# Fitting a minibinder to an XRE-family helix-turn-helix domain

The surface the binder covers is a short helix and its neighbours, with an exposed tyrosine and isoleucine bordered by serines, threonines and lysines. It belongs to the helix-turn-helix domain of an XRE-family DNA-binding transcriptional regulator from Bacteroidota. The structures and binding effects here are model predictions, so experiments could show something different.

Target: MESLTKYNRIKSILALKGRTSADLAKHLNKSIYTISKWSTNKGQPTIPDLYEVAEFLGVPVYDLLEPNKH

Starting 87-residue minibinder: GEEEEELEELLEEVLEIMAEALEEIDESIEGESEEEKREVYLEYFLESPEDDPEFAEVLSELGGGSSKNPVDQAEEFLDRVEEIMEN

Folding the sequences together gives this model.
């Protein structure tokens, strides 16, 4: 079993906002491959990319991060 | 050798990630013919920038290296992705 660690909530927030990975890809000028890699948590955006995602979706950056324990 | 094994693993990972992306699109175009769906996939692929070096490397390898026709390269890549989507 391959273990994947979930760090971002991009897929969940996209669904919440009624947007698709394709919408995000077009807006950020990224391949749908890159967005799929992020949304499946098989890769992570850079912090600047994360800020751009947050602006596109109209949410604070911290909404796109899985909460840590504190 | 080791380089060839690493490329094969990269190829599989890239194809699987892309297959997941296209399956999401497939849900939004349910009811279209297979030919129409492929045209949608091709449009998304061709409009995508080469922003990821792993993705770009796989595209180059699947397209027979430095193919001058990006549409042919994209179609060959999509053939591999669709095979994965069909299982």
């Amino acid at each position: 079993m391959e273990s994947l660690t979930k760090y971002n909530r991009i897929k969940s927030i996209l669904a919440l906002k009624g947007r698709t990975s394709a919408d995000l890809a077009k807006h950020l000028n990224k391949s749908i491959y890159t967005i799929s890699k992020w949304s499946t948590n098989k890769g992570q955006p850079t912090i600047p990319d994360l800020y751009e995602v947050a602006e596109f979706l109209g949410v604070p950056v911290y909404d796109l991060l899985e909460p840590n324990k504190h | 050798g080791e380089e060839e094994e690493e490329l094969e693993e990269l190829l599989e990972e890239v194809l699987e990630i892309m297959a997941e992306a296209l399956e999401e699109i497939d849900e939004s175009i349910e009811g279209e013919s297979e030919e129409e769906k492929r045209e949608v996939y091709l449009e998304y692929f061709l409009e995508s920038p080469e922003d990821d070096p792993e993705f770009a490397e796989v595209l180059s390898e699947l397209g027979g290296g430095s193919s001058k026709n990006p549409v042919d390269q994209a179609e060959e890549f999509l053939d591999r992705v669709e095979e994965i989507m069909e299982n």

The binder's first helix lies across the target's Ile32 and Tyr33, while its second helix and the following residues reach the target's Ser31, Thr34 and Lys37. Each trial modifies the incumbent, the best design so far, and is compared with it.

## Trial 1: L10K, V14M, E50K

This variant has higher predicted affinity and becomes the incumbent. Binder Met14, in helix 1, rests against target Tyr33 as valine did, and its longer, flexible chain may fit the ring better. Neither new lysine makes a steady contact, but binder Glu20 gains a salt bridge to target Lys11. No single replacement can take the credit.

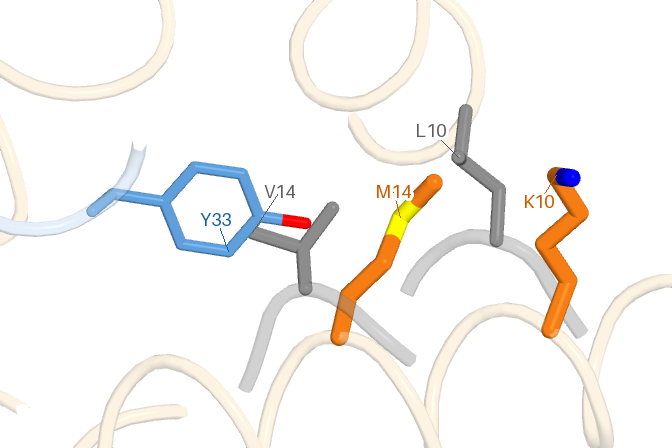
V14M and L10K with target Tyr33; in close-ups, old side chains are gray, new ones orange and target residues blue. Throughout, dashed lines are the polar contacts of just the one model drawn; only those that persist from model to model count as bonds in the text.

## Trial 2: I17V, M18A, A21V

The prediction places this set far below the incumbent, with no reliable docking arrangement. In helix 1, binder Ile17 lies against target Tyr33, Ser36, Lys37 and Lys42, Met18 covers target Ile32 and Tyr33, and Ala21 meets target Ile32. Shrinking the first two while enlarging the third plausibly spoils a close hydrophobic fit.

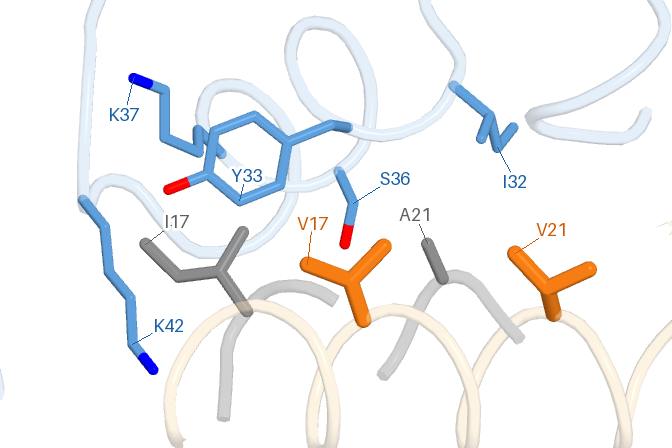
I17V and A21V with target Ile32, Tyr33, Ser36, Lys37 and Lys42.

## Trial 3: D52E

D52E appears detrimental to predicted binding. Binder Asp52, in the loop after helix 2, leans on target Tyr33 and pairs with target Lys37. Glutamate keeps both interactions and adds a hydrogen bond to target Thr34, so the contacts do not explain the loss. Ordering a longer side chain may cost more than the bond returns.

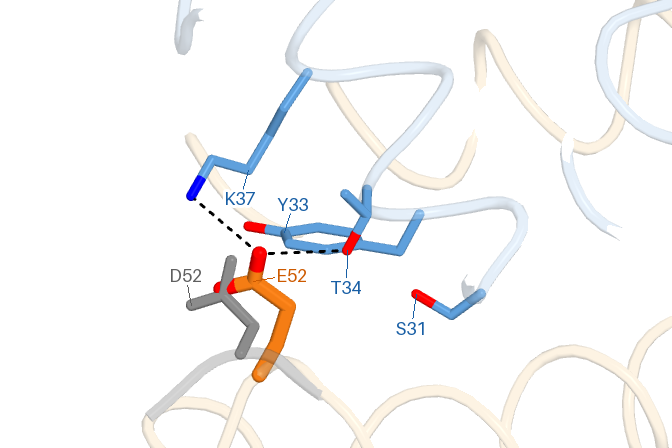
D52E with target Ser31, Tyr33, Thr34 and Lys37.

## Trial 4: E24D, D51L, D52N

Computed affinity falls sharply, and the binder's placement becomes uncertain. In the incumbent, binder Glu24 hydrogen-bonds to target Ser21, Asp51 to target Ser31 and Thr34, and Asp52 pairs with target Lys37. The replacements respectively shorten the reach, remove the hydrogen-bonding group and neutralize the charge; any could be responsible.

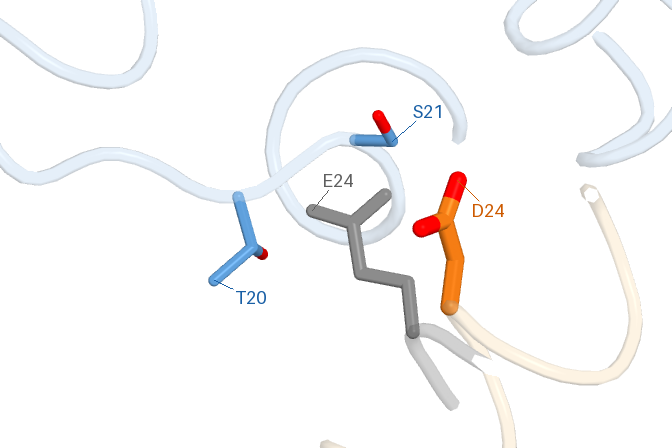
E24D, laid onto the earlier design's pose, with target Thr20 and Ser21.

## Trial 5: E13M

The E13M variant has similar predicted affinity, and the incumbent stays. Binder position 13, in helix 1, only grazes target Lys42 with either side chain, which suggests the acid contributes little here.

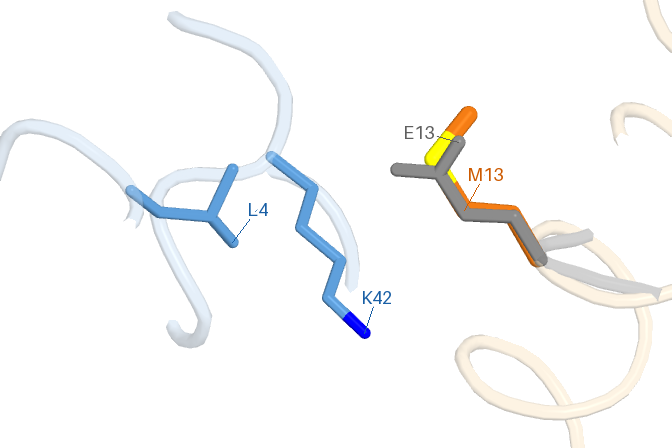
E13M with target Leu4 and Lys42.

## Trial 6: E13D, E47T, D52M

Modelling puts this combination well below the incumbent and finds no convincing complex. Binder Glu13 and Glu47 merely brush target Lys42 and Ser31, respectively. D52M is the likelier culprit, since methionine cannot form a salt bridge to target Lys37, but it is not tested alone.

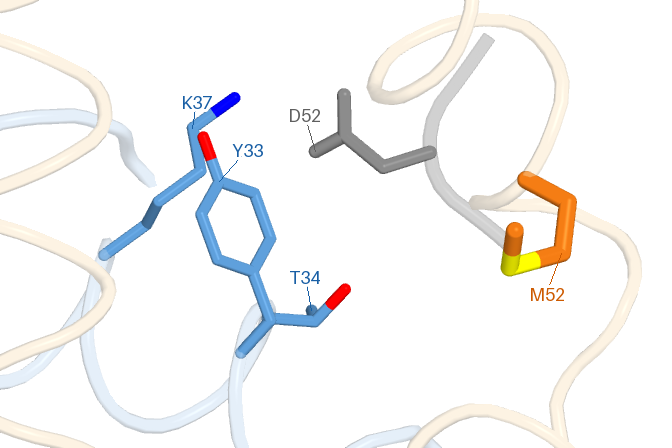
D52M, laid onto the earlier design's pose, with target Tyr33, Thr34 and Lys37.

## Trial 7: M14I, E20Q, D51Y

These replacements are predicted to weaken binding. Binder Ile14 still meets target Tyr33, but Gln20 loses the salt bridge to target Lys11. At the end of helix 2, binder Tyr51 only skims target Ser31 and Thr34, where the compact aspartate made hydrogen bonds. The lost polar interactions probably account for the decline.

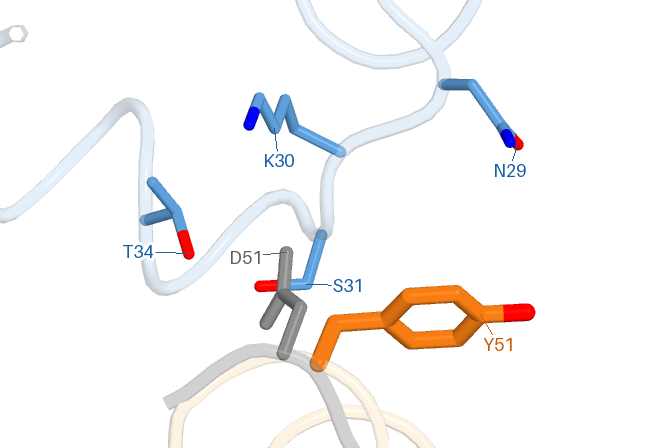
D51Y with target Asn29, Lys30, Ser31 and Thr34.

## Trial 8: M14E, Y44F, E54L

Expected affinity drops steeply, with no dependable binding mode. M14E puts a charge where the binder has a nonpolar contact with target Tyr33, a plausible cause. Y44F removes a hydroxyl from the ring beside target Ile32, and E54L removes an acid loosely associated with target Lys37; their shares are unknown.

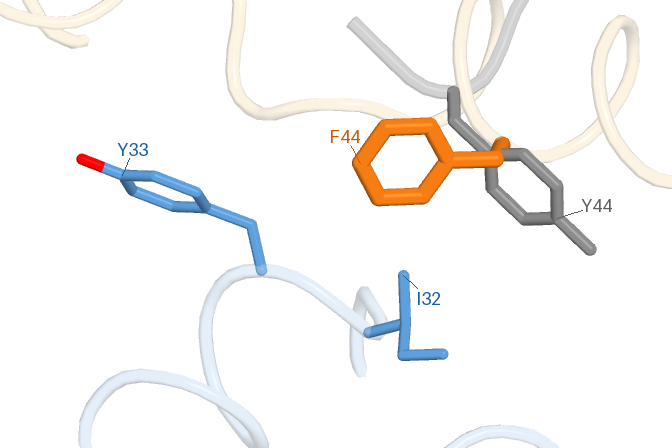
Y44F with target Ile32 and Tyr33.

## Trial 9: E24R

This variant's predicted affinity is much lower, and its orientation is unresolved. Binder Glu24, in helix 1, hydrogen-bonds to both the side chain and backbone of target Ser21. Arginine is longer, positive and a donor, so it probably cannot substitute for the accepting carboxylate.

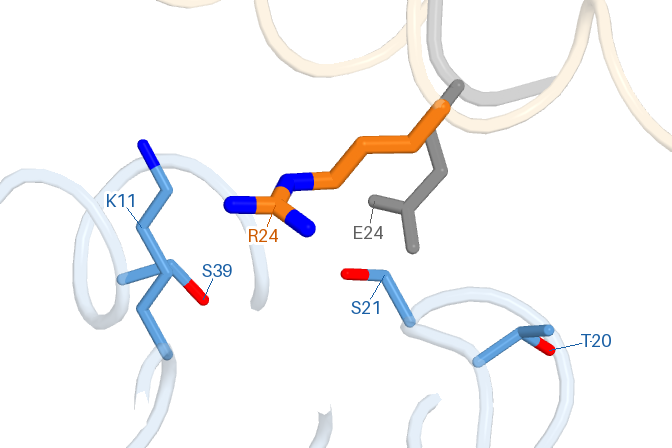
E24R with target Lys11, Thr20, Ser21 and Ser39.

## Trial 10: I17D

I17D falls far below the incumbent in the prediction. Binder Asp17 keeps contact with target Tyr33 and forms a salt bridge to target Lys42, but loses isoleucine's contacts with target Ser36 and Lys37, including the backbone hydrogen bond to Ser36. Binder Glu20 also switches from target Lys11 to Lys42. New charge pairs apparently cannot replace nonpolar bulk here.

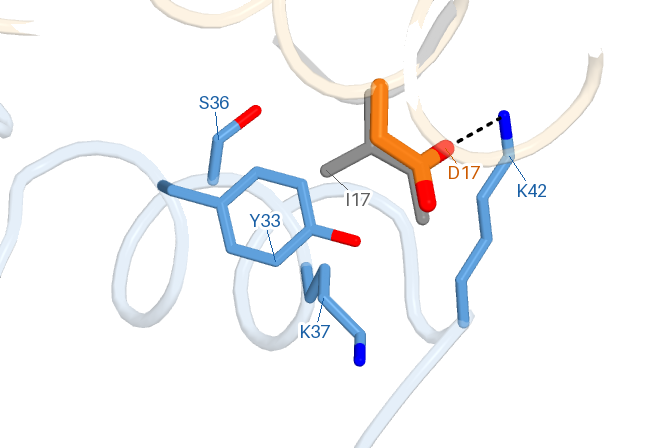
I17D with target Tyr33, Ser36, Lys37 and Lys42.

## Trial 11: M14I, E20D, A21Q

This set appears very damaging to modelled binding, leaving no trustworthy complex. Isoleucine at binder position 14 remained beside target Tyr33 in trial 7, so suspicion falls more on the others. Binder Asp20 may not reach target Lys11, and Gln21 may crowd target Ile32 where alanine fitted.

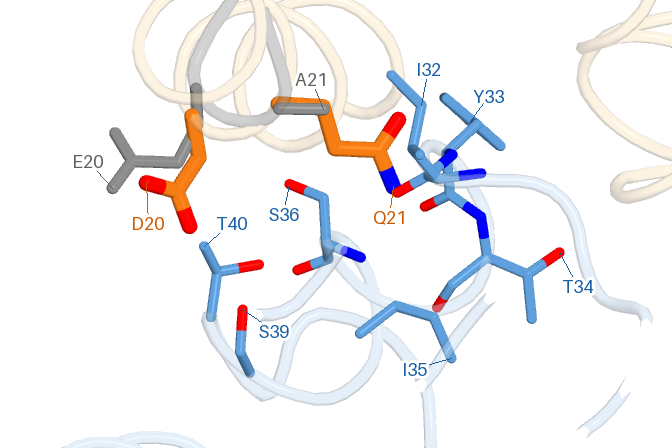
A21Q and E20D, laid onto the earlier design's pose, with target Ile32, Tyr33, Thr34, Ser36 and Thr40.

## Trial 12: S48A

Computed affinity rises, making S48A the new incumbent. Binder position 48, in helix 2, touches target Tyr33 before and after, while binder Met18 loses its contact with target Ile32. The serine makes no hydrogen bond to the target, so alanine may help by removing a poorly satisfied hydroxyl and stabilizing the helix.

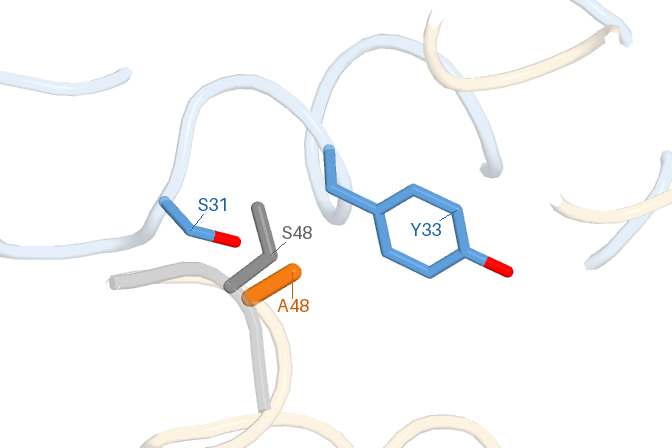
S48A with target Ser31 and Tyr33.

## Trial 13: I17V, A48E

Predicted affinity is far lower for this pair, and docking is unreliable. Valine trims the binder's broad contact at position 17, and Glu48 puts a larger, charged group against target Tyr33. Both variants containing I17V fare badly, but neither isolates it.

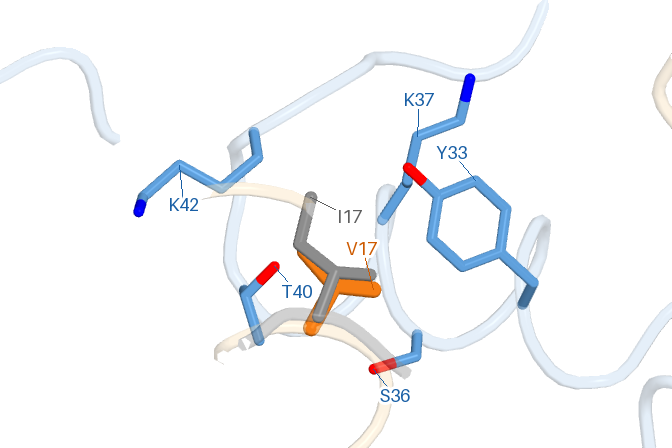
I17V with target Tyr33, Ser36, Lys37, Thr40 and Lys42.

## Trial 14: S28L, N87Q

The prediction places this pair above the incumbent, and both replacements are kept. Binder Leu28, late in helix 1, lightly touches target Thr20 and Ala22, where serine had no steady partner. The binder's terminal position 87 has none either way. A small hydrophobic extension could help, though such faint contact is thin evidence.

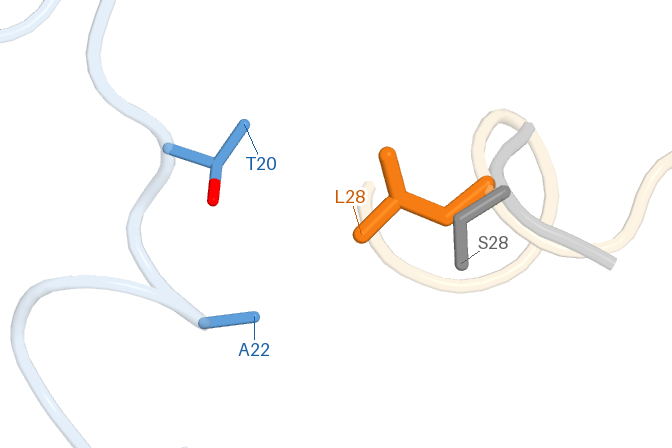
S28L with target Thr20 and Ala22.

## Trial 15: E5K, Y44H

These replacements appear inconsequential for predicted binding and are not kept. Binder position 5 has no lasting target contact, and His44, in helix 2, lies against target Ile32 as tyrosine did. A smaller ring seems adequate there.

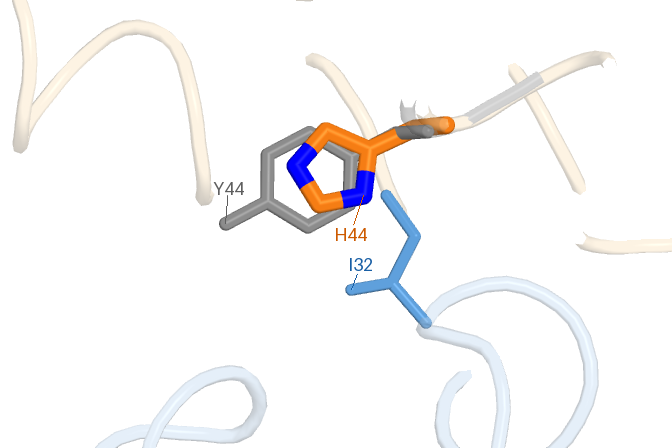
Y44H with target Ile32.

## Trial 16: E13M, E39K, Y44H

Expected affinity goes up, and this variant becomes the incumbent. Binder Met13 and His44 preserve contacts with target Lys42 and Ile32, while Lys39 makes no steady contact. Binder Glu16 gains a salt bridge to target Lys42, and Glu24 loses its bond to the backbone of target Ser21. E13M and Y44H appeared in neutral variants earlier, so the gain may reflect E39K or the combination.

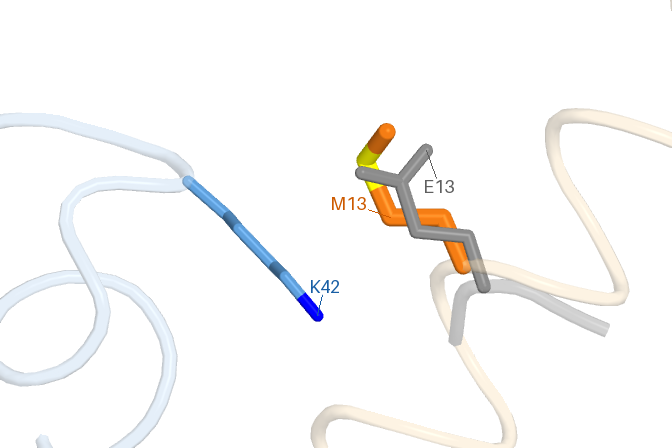
E13M with target Lys42.

## Trial 17: F45I, F55V, E82I

This variant has about the same predicted affinity, so the incumbent stays. Binder Val55, in helix 3, still reaches target Tyr33, suggesting that an aromatic ring is dispensable there. Binder positions 45 and 82 make no steady target contact.

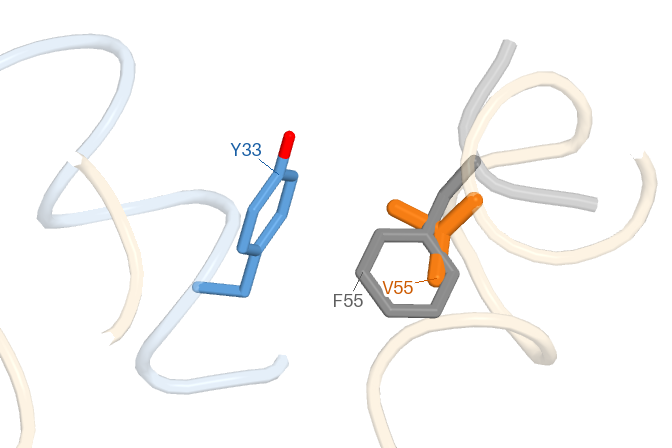
F55V with target Tyr33.

## Trial 18: E20W, E24K, F55L

Modelling puts this set far below the incumbent, without a credible docking arrangement. It removes the binder acids that engage target Lys11 and Ser21, and Lys24 repeats the charge reversal of trial 9. F55L seems less suspect, given the tolerance of valine beside target Tyr33.

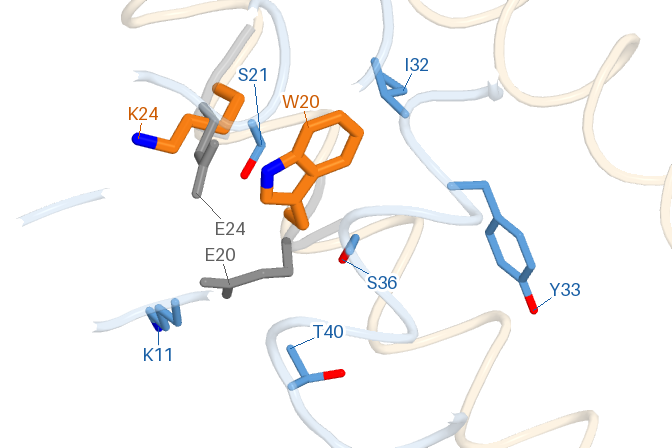
E20W and E24K, laid onto the earlier design's pose, with target Lys11, Ser21, Ile32, Tyr33, Ser36 and Thr40.

## Trial 19: E47D, G65Q

This pair appears neutral for computed binding and is not kept. Either acid at binder position 47 only brushes target Ser31, and loop position 65 has no steady target partner.

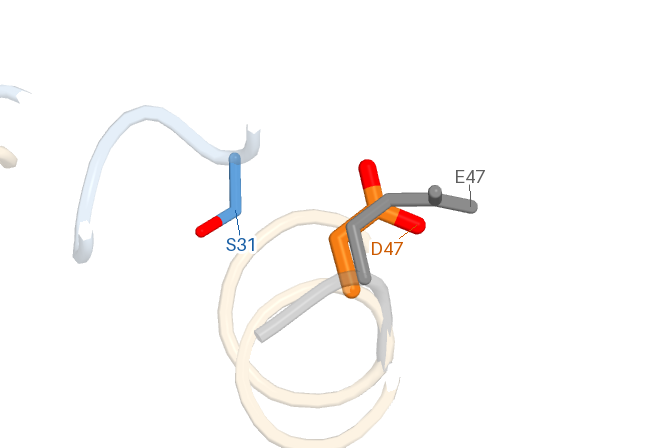
E47D with target Ser31.

## The resulting design

The best design comes from trial 16 and carries L10K, E13M, V14M, S28L, E39K, Y44H, S48A, E50K and N87Q. It is predicted to bind far better than the starting design, with a confidently modelled interface.

Final sequence: GEEEEELEEKLEMMLEIMAEALEEIDELIEGESEEEKRKVYLEHFLEAPKDDPEFAEVLSELGGGSSKNPVDQAEEFLDRVEEIMEQ

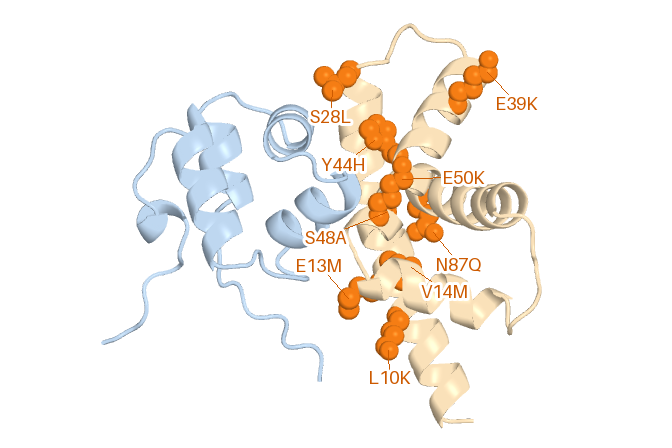
The whole final complex, with the target pale blue, the binder pale orange and side chains that differ from the start as orange spheres.

## What this target wants from a binder

The predictions favor a close nonpolar cover over target Ile32 and Tyr33: isoleucine at binder position 17, methionines at 14 and 18, and small alanines at 21 and 48. Single replacements support positions 17 and 48; the others rest on contacts and combined changes. Binder position 44 accepts tyrosine or histidine, and 55 phenylalanine or valine.

Around that patch, they favor acids of suitable length: binder Glu20 for target Lys11, Glu24 for target Ser21, Asp51 for target Ser31 and Thr34, and Asp52 for target Lys37. Binder Glu16 and Glu54 add salt bridges to target Lys42 and Lys37.

They argue against charge in the nonpolar cover, a positive residue at binder position 24, and lengthening binder Asp52. An added hydrogen bond or salt bridge can accompany weaker predicted binding, so each is best judged with the fit around it.